# Mutating an antibody Fv against a ParE-like toxin

An arginine on a strand near the target's N-terminus is the landmark of this site, offering both a charge to pair with and a long side chain to lean against. The target is a type II toxin-antitoxin ParE-like toxin domain protein from the Terrabacteria group.

Target sequence: MPWRGQAVPRYNKRRKKLPLEVQRALNDVQTAILKDPFVGEKKRGALSSVWVEKFRAQDDQYLVAYEIDEKVQTVTFLDIGQHENFYRDLERYRKTRQSGE

Starting Fv: VH: EVQLVESGGGLVQPGGSLRLSCATSGFTFSDDFMSWVRQAPGKGLVWIGEVGSDGSYTNYTPSLKDQFTISRDNAKNTLYLQMNSLRAEDTAVYYCTRPPPWIEPPGSLALDYWGQGTLVTVSS VL: DIQMTQSPSSLSASVGDRVTITCRASQDIDDRLNWYQQKPGKAPKLLIYYADYLQSGVPSRFSGSGSGTDFTFTISSLQPEDIATYYCQQSYNHLFTFGQGTKLEIK

Predicted complex (target, then binder):
């Protein structure tokens, strides 16, 4: 049974810049996350509130970062990108901003 | 075509109870959160609360949560609002609402479909 | 509890005028702000979400801007069919508080 989804501006901007074939694959990943957000990998350390799901499109690996708010059954999509530097960039971004905004 | 149709409004005495229904069609009801909003005559909009897709999650405006219960029957594609201990200030048009489809951009927590409302009048 | 204050409470303008309505939140709500139009005798209609995203089917003369606590709704060229009351609504804390409304009349 699906959870409710929302996205931060960073996610929306980065998604829009992806190739259309990647966006289509991302739609399926987003749907699967909303059906069961706990199947992703929960991160540790500085990103301990963050969950990540990986997928492949056009022979490249992509990552989707999101947070789960169980009190309101809502998933907030935080970031989408390729594997290189994804975690470092997301960690830097969250240090300069309050997550969940 | 998405349709939300409220029913069950009418005149009720103070202290009374009433259950409103919202019949839905044109979308997969069991995939969506649903909300109730009210509007007293000549006044602004007041969010009452919401229910999650399977009915297990509810959330309410704190001042209203002891009076109102939101539920749903996914087999009947119907949303409900149980109202108890009604007072004159509960006189309003009651709307059921639905958030937008979440695909692009993923959901906005806005309310994109509204029924036409059903009037509840609480008067002696 | 997040309070939303709209300004002005009412206004009157001529067809073709640029109309601006503001909404102020009692705390930072990021971009979690929606705008609705309610024509007399009708249910509200969503116009704008995420502060500045135009809902599908909404005319491009409508726009929104802002973040944090101060938000603006604009009609670039007022049309006769825009007679309505306009509401902002926050969605930051999942309690979805509405502003008190702005009644727009056409001269």
């Amino acid at each position: 049974m699906p959870w409710r989804g929302q996205a931060v501006p960073r996610y929306n901007k980065r998604r829009k810049k992806l190739p259309l074939e990647v966006q289509r694959a991302l739609n399926d990943v987003q749907t699967a996350i909303l059906k069961d957000p706990f199947v992703g990998e929960k991160k540790r350390g500085a990103l301990s509130s963050v969950w990540v799901e990986k997928f492949r499109a056009q022979d490249d690996q992509y990552l989707v970062a999101y947070e789960i708010d169980e009190k309101v059954q809502t998933v907030t999509f935080l970031d989408i990108g390729q594997h290189e530097n994804f975690y470092r960039d997301l960690e830097r971004y969250r240090k300069t901003r309050q997550s969940g905004e | 075509e998405v349709q939300l149709v409220e029913s069950g409004g009418g005149l009720v005495q103070p202290g009374g109870s009433l259950r409103l229904s919202c019949a839905t069609s044109g979308f997969t009801f069991s995939d969506d959160f649903m909300s109730w909003v009210r509007q007293a005559p000549g006044k602004g909009l007041v969010w009452i609360g919401e229910v999650g897709s399977d009915g297990s999650y509810t959330n309410y405006t704190p001042s209203l949560k002891d009076q109102f219960t939101i539920s749903r029957d996914n087999a009947k594609n119907t949303l409900y609002l149980q109202m108890n201990s009604l007072r004159a200030e509960d006189t309003a048009v009651y709307y059921c609402t639905r958030p937008p489809p979440w695909i692009e951009p993923p959901g906005s927590l806005a309310l994109d479909y509204w029924g036409q409302g059903t009037l509840v009048t609480v008067s002696s | 509890d997040i309070q939303m204050t709209q300004s002005p409470s009412s206004l009157s303008a001529s067809v073709g005028d640029r109309v601006t309505i503001t909404c102020r939140a009692s705390q930072d709500i990021d971009d979690r702000l929606n705008w609705y139009q309610q024509k007399p005798g009708k249910a509200p209609k969503l116009l704008i979400y995420y502060a500045d995203y135009l809902q599908s089917g909404v005319p491009s003369r409508f726009s929104g801007s802002g973040s944090g606590t101060d938000f603006t709704f604009t009609i670039s060229s007022l049309q006769p069919e825009d007679i309505a009351t306009y509401y902002c609504q926050q969605s930051y804390n999942h309690l979805f508080t509405f502003g008190q409304g702005t009644k727009l009349e056409i001269k």

Binder residues are labelled VH or VL and numbered sequentially along each chain; unlabelled residues, like that arginine, R4, are the target's. Every structure here is a computer model, and every effect on binding is predicted from those models rather than measured.

## VH E50Y

The VH E50Y variant is predicted to bind far more weakly than the starting Fv, our first working design. In CDR-H2, VH E50 forms a salt bridge with R4. Tyrosine removes the charge and adds bulk, either of which could hurt, though the variant has no reliable pose to inspect.

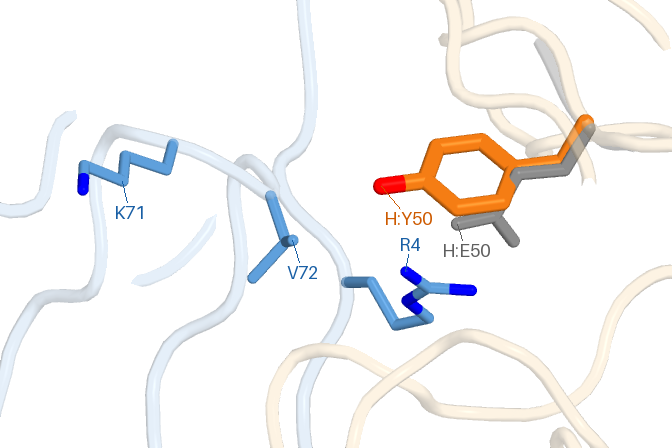
VH E50Y overlaid on the earlier pose near R4, K71 and V72, with the old side chain gray, the new one orange and target residues blue. Only one of the repeated predictions is pictured each time, with dashes for its possible hydrogen bonds; some don't hold up in repeat predictions, and the text doesn't count them.

## VH G52Q

It would seem that VH G52Q leaves predicted affinity much lower. The glycine only grazes Q73, and the glutamine variant cannot be placed with confidence. There may simply be no room for a long side chain.

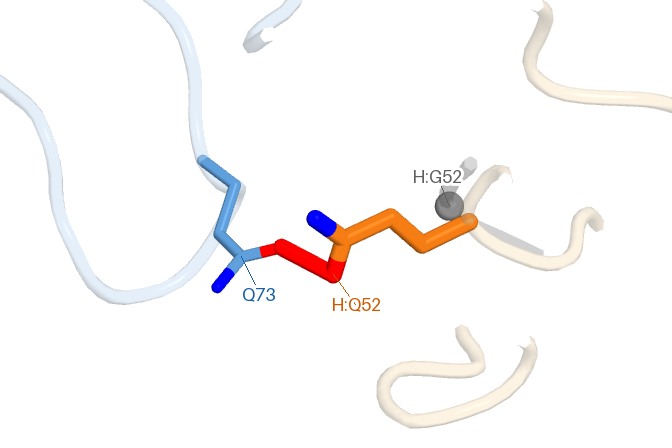
VH G52Q beside target Q73.

## VH Y57N/S108R

VH Y57N/S108R sharply weakens modelled affinity. VH Y57 normally lies against K71, V72 and Q73, while VH S108 just brushes G5. No dependable pose emerges, so losing the ring cannot be separated from adding the arginine.

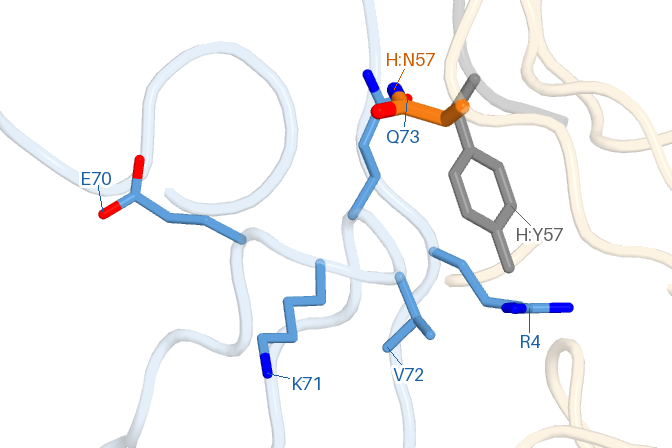
VH Y57N overlaid on the earlier pose, with target R4 and E70 through Q73.

## VH F33L/L109Y

The VH F33L/L109Y variant is a much weaker binder in the prediction. Both original residues rest on R4, with VH F33 also reaching Q73 and VH L109 reaching Q6. Reshaping both plausibly spoils the fit around the arginine, but the new arrangement is uncertain.

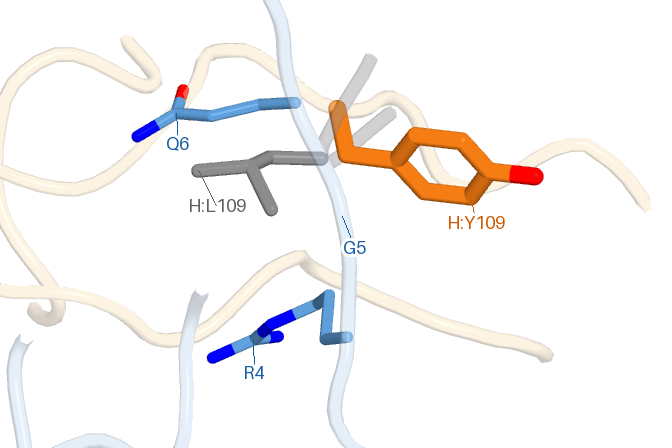
VH L109Y overlaid on the earlier pose, with target R4, G5 and Q6.

## VH Y57G

VH Y57G appears to leave computed affinity far lower. Glycine removes the whole ring that covers K71, V72 and Q73, and no convincing pose remains. This lone mutation suggests that the tyrosine matters in itself, though extra backbone flexibility may contribute.

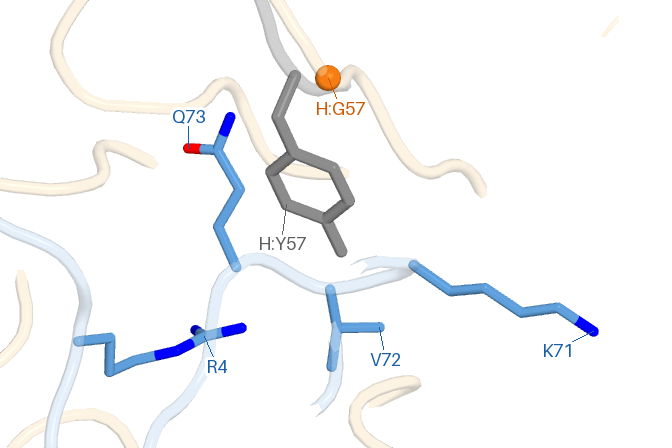
VH Y57G overlaid on the earlier pose, with target R4, K71, V72 and Q73.

## VH F33Q

VH F33Q greatly weakens predicted affinity. Phenylalanine offers R4 and Q73 a flat face, the kind of surface arginine often favors. Flexible, polar glutamine probably cannot replace it, although its own contacts are unresolved.

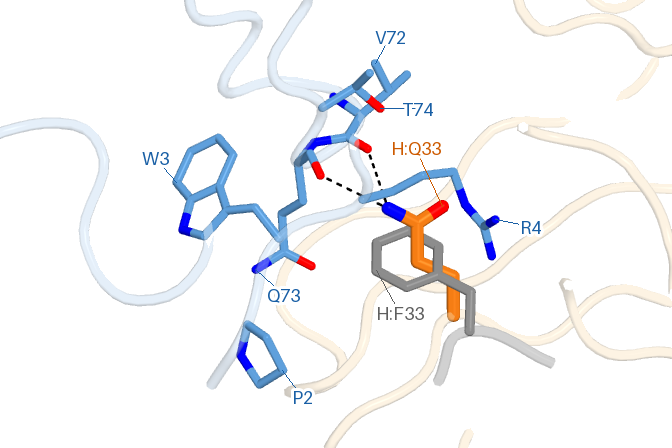
VH F33Q among target P2 through R4 and V72 through T74.

## VH S53P/Y57L

The VH S53P/Y57L variant is expected to bind far more weakly than the working design. Proline lacks the hydroxyl of VH S53, a residue that hydrogen-bonds to the P2 backbone, and leucine replaces the ring against K71 through Q73. Either could be responsible, and there is no trustworthy pose to check.

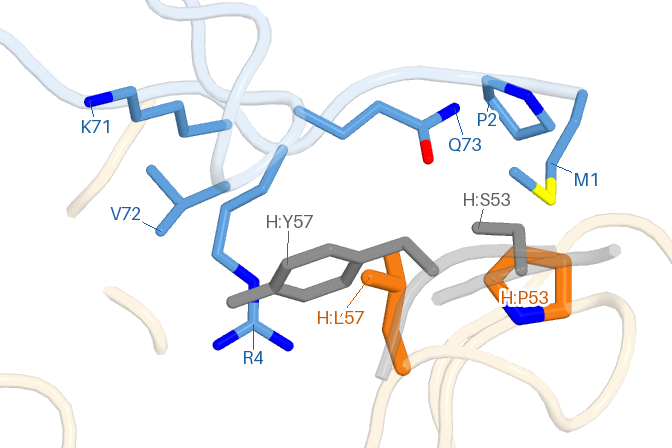
VH S53P/Y57L with target M1, P2, R4 and K71 through Q73.

## VH D31E/Y57H

It seems that VH D31E/Y57H leaves modelled affinity lower. VH E31 still touches P2, while VH H57 keeps V72 and Q73 but loses K71. A smaller ring may do only part of tyrosine's job, though neither mutation is tested alone.

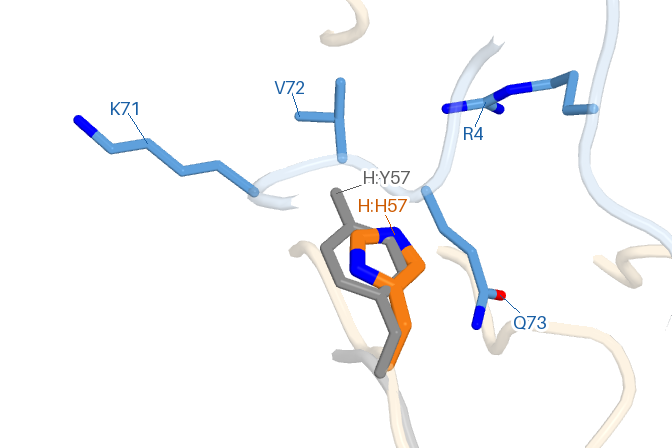
VH Y57H with target R4, K71, V72 and Q73.

## VL Y50W

VL Y50W weakens predicted affinity. Tyrosine hydrogen-bonds to the A7 backbone, whereas tryptophan merely rests against A7. VH W102 also loses its packing against Q30, L34 and F77, so the larger ring may disturb CDR-H3.

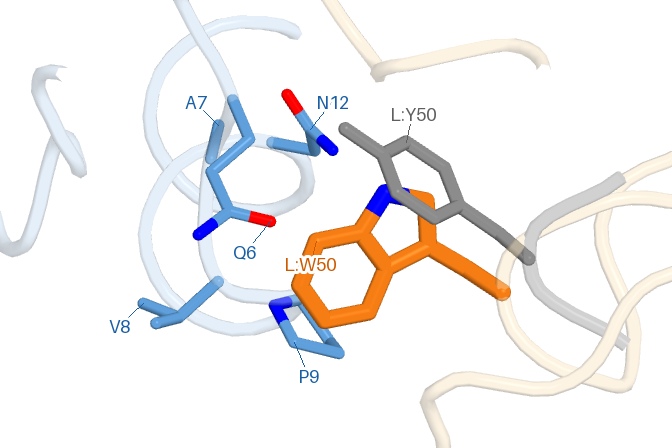
VL Y50W with target Q6 through P9 and N12.

## VH D54S/VL H94T

The VH D54S/VL H94T variant is predicted to bind about as well as the working design. Serine keeps the contact with M1, threonine keeps V72 but loses T74, and VH P106 picks up Q30. These small changes may offset each other, and neither mutation is kept.

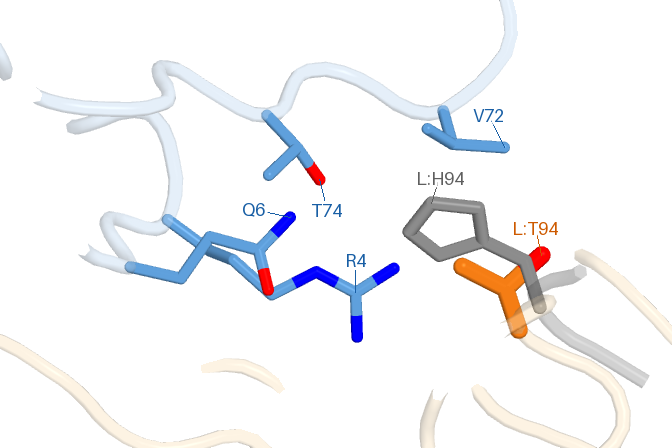
VL H94T with target R4, Q6, V72 and T74.

## VH P106L

VH P106L appears to leave computed affinity lower. Proline sits against A7, Y11 and F77; leucine touches Q6 and F77 and hydrogen-bonds to N12 through its backbone. Meanwhile VH W102 loses F77, a cost that may outweigh the new bond.

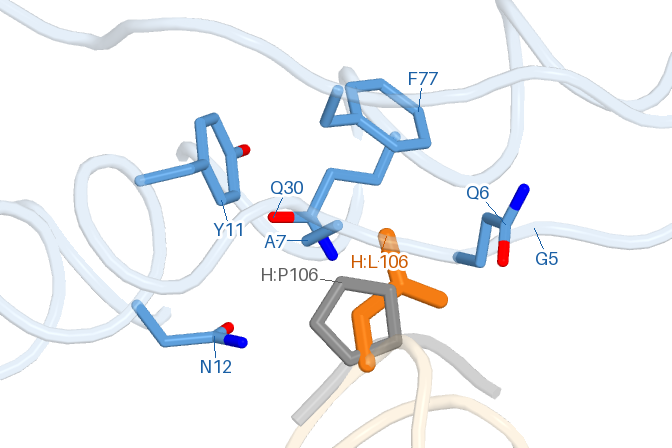
VH P106L with target G5 through A7, Y11, N12, Q30 and F77.

## VH P106Y

VH P106Y weakens modelled affinity. Tyrosine gives up Y11, spreads across G5, Q6, A7 and F77, and also makes a backbone hydrogen bond to N12. VH D31 loses P2 and VH W102 again loses F77, suggesting that large hydrophobic replacements compete with the tryptophan.

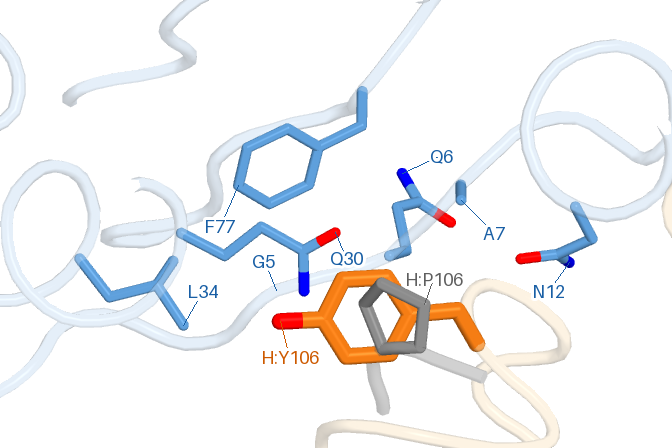
VH P106Y with target G5 through A7, N12, Q30, L34 and F77.

## VH P99V

The VH P99V variant is predicted to bind more strongly, and it becomes the working design. Proline has no consistent target contact, and valine only skims R4. That hardly explains the gain; replacing proline may let the base of CDR-H3 settle differently.

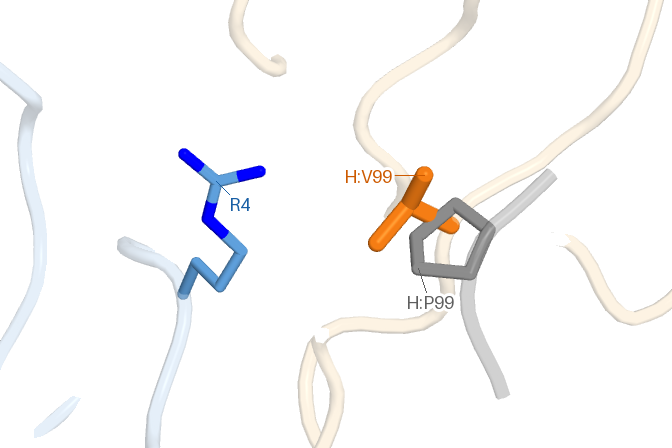
VH P99V beside target R4.

## VH S53V/Y57S

It would seem that VH S53V/Y57S leaves expected affinity far lower. Valine has no hydroxyl to offer the P2 backbone, and serine is probably too small to cover K71 through Q73. With no reliable pose and both changed together, the loss cannot be apportioned.

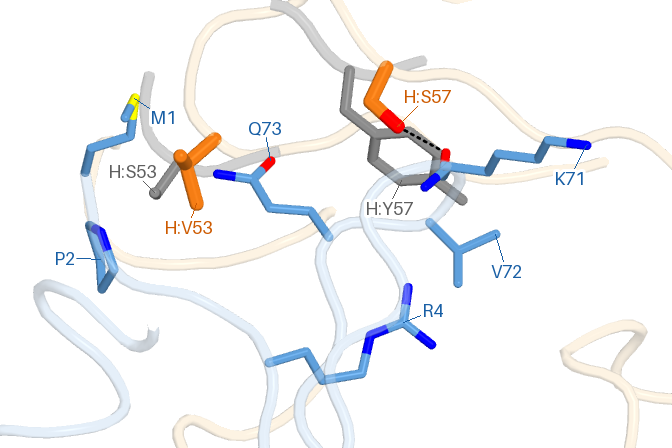
VH S53V/Y57S with target M1, P2, R4 and K71 through Q73.

## VL H94Y

VL H94Y improves predicted affinity and joins VH P99V in the working design. Tyrosine preserves histidine's packing against V72 and T74 and adds a hydrogen bond to Q6. Its longer reach probably lets it gain a polar partner without sacrificing existing contacts.

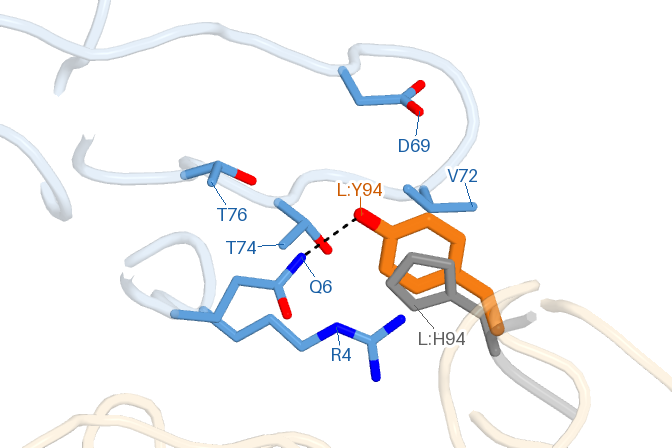
VL H94Y with target R4, Q6, D69, V72, T74 and T76.

## VH D32Y/P106R

The VH D32Y/P106R variant is modelled as a stronger binder, and both mutations are carried forward. By this stage VH P106 only grazes A7 and N12; arginine lies against N12 and hydrogen-bonds to it through its own backbone. Nearby, VH W102 gains contact with A7, VH G107 pairs backbone to backbone with A7, and VL Y50 hydrogen-bonds to N12.

Leucine and tyrosine at VH 106 also bond to N12, so that bond alone is an unlikely explanation. Arginine may suit the position by leaving F77 to VH W102. However, the background has changed, and VH D32Y could help indirectly even though neither residue there steadily touches the target.

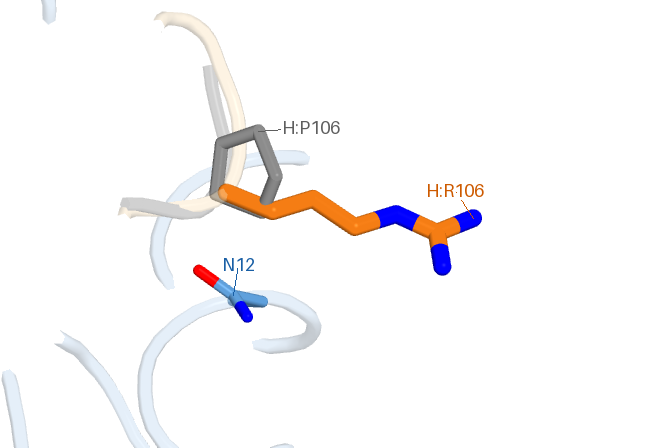
VH P106R beside target N12.

## VH L109T

VH L109T seems to leave predicted affinity lower and is not kept. Leucine leans on R4 and Q6, while the shorter threonine holds no lasting contact. VH W102 loses A7 and Q30, and VH R106 loses its bond to N12. New backbone hydrogen bonds (VH R106 with A7, VH S108 with G5) and a VH S53 contact with M1 apparently cannot compensate.

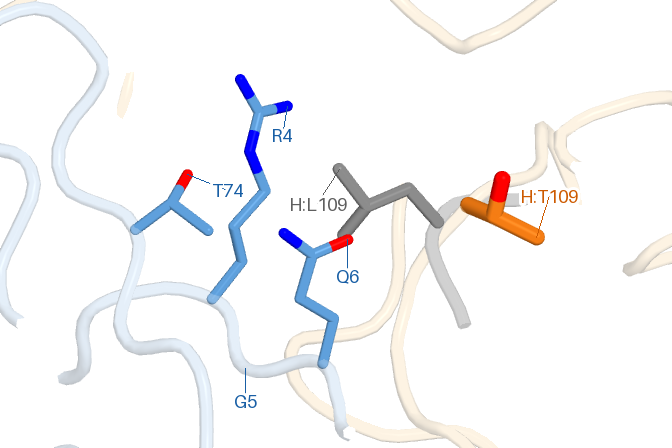
VH L109T with target R4, G5, Q6 and T74.

## VH D32Y/P99V/P106R with VL H94Y

The best design overall carries VH D32Y/P99V/P106R and VL H94Y. It is predicted to bind far better than the start, with a confidently modelled interface.

Final Fv: VH: EVQLVESGGGLVQPGGSLRLSCATSGFTFSDYFMSWVRQAPGKGLVWIGEVGSDGSYTNYTPSLKDQFTISRDNAKNTLYLQMNSLRAEDTAVYYCTRVPPWIEPRGSLALDYWGQGTLVTVSS VL: DIQMTQSPSSLSASVGDRVTITCRASQDIDDRLNWYQQKPGKAPKLLIYYADYLQSGVPSRFSGSGSGTDFTFTISSLQPEDIATYYCQQSYNYLFTFGQGTKLEIK

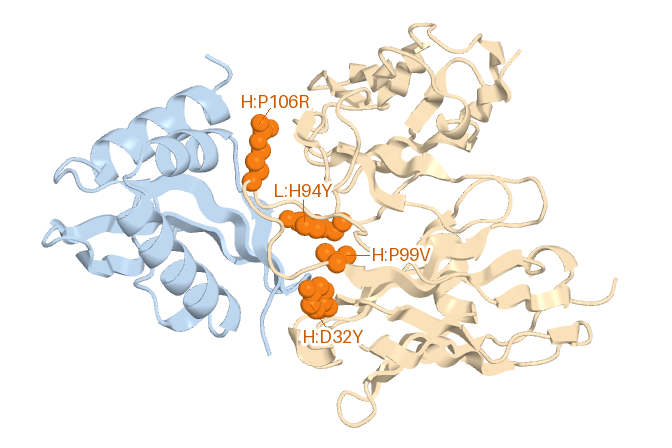
The final complex, with the target pale blue, the binder pale orange and the mutated side chains as orange spheres.

## What this target wants

The predictions favor surrounding R4 with an acid at VH 50, an aromatic ring at VH 33 and leucine at VH 109. They favor tyrosine at VH 57 to cover K71 through Q73, at VL 50 to hydrogen-bond with A7 and N12, and at VL 94 to reach Q6. Serine at VH 53 looks worth keeping, though it is never changed alone.

In CDR-H3, the models prefer valine at VH 99 and, together with VH Y32, arginine at VH 106. They argue against a long side chain at VH 52, smaller residues at VH 57, bulky hydrophobic residues at VH 106, and mutations that pull VH W102 away from Q30 or F77.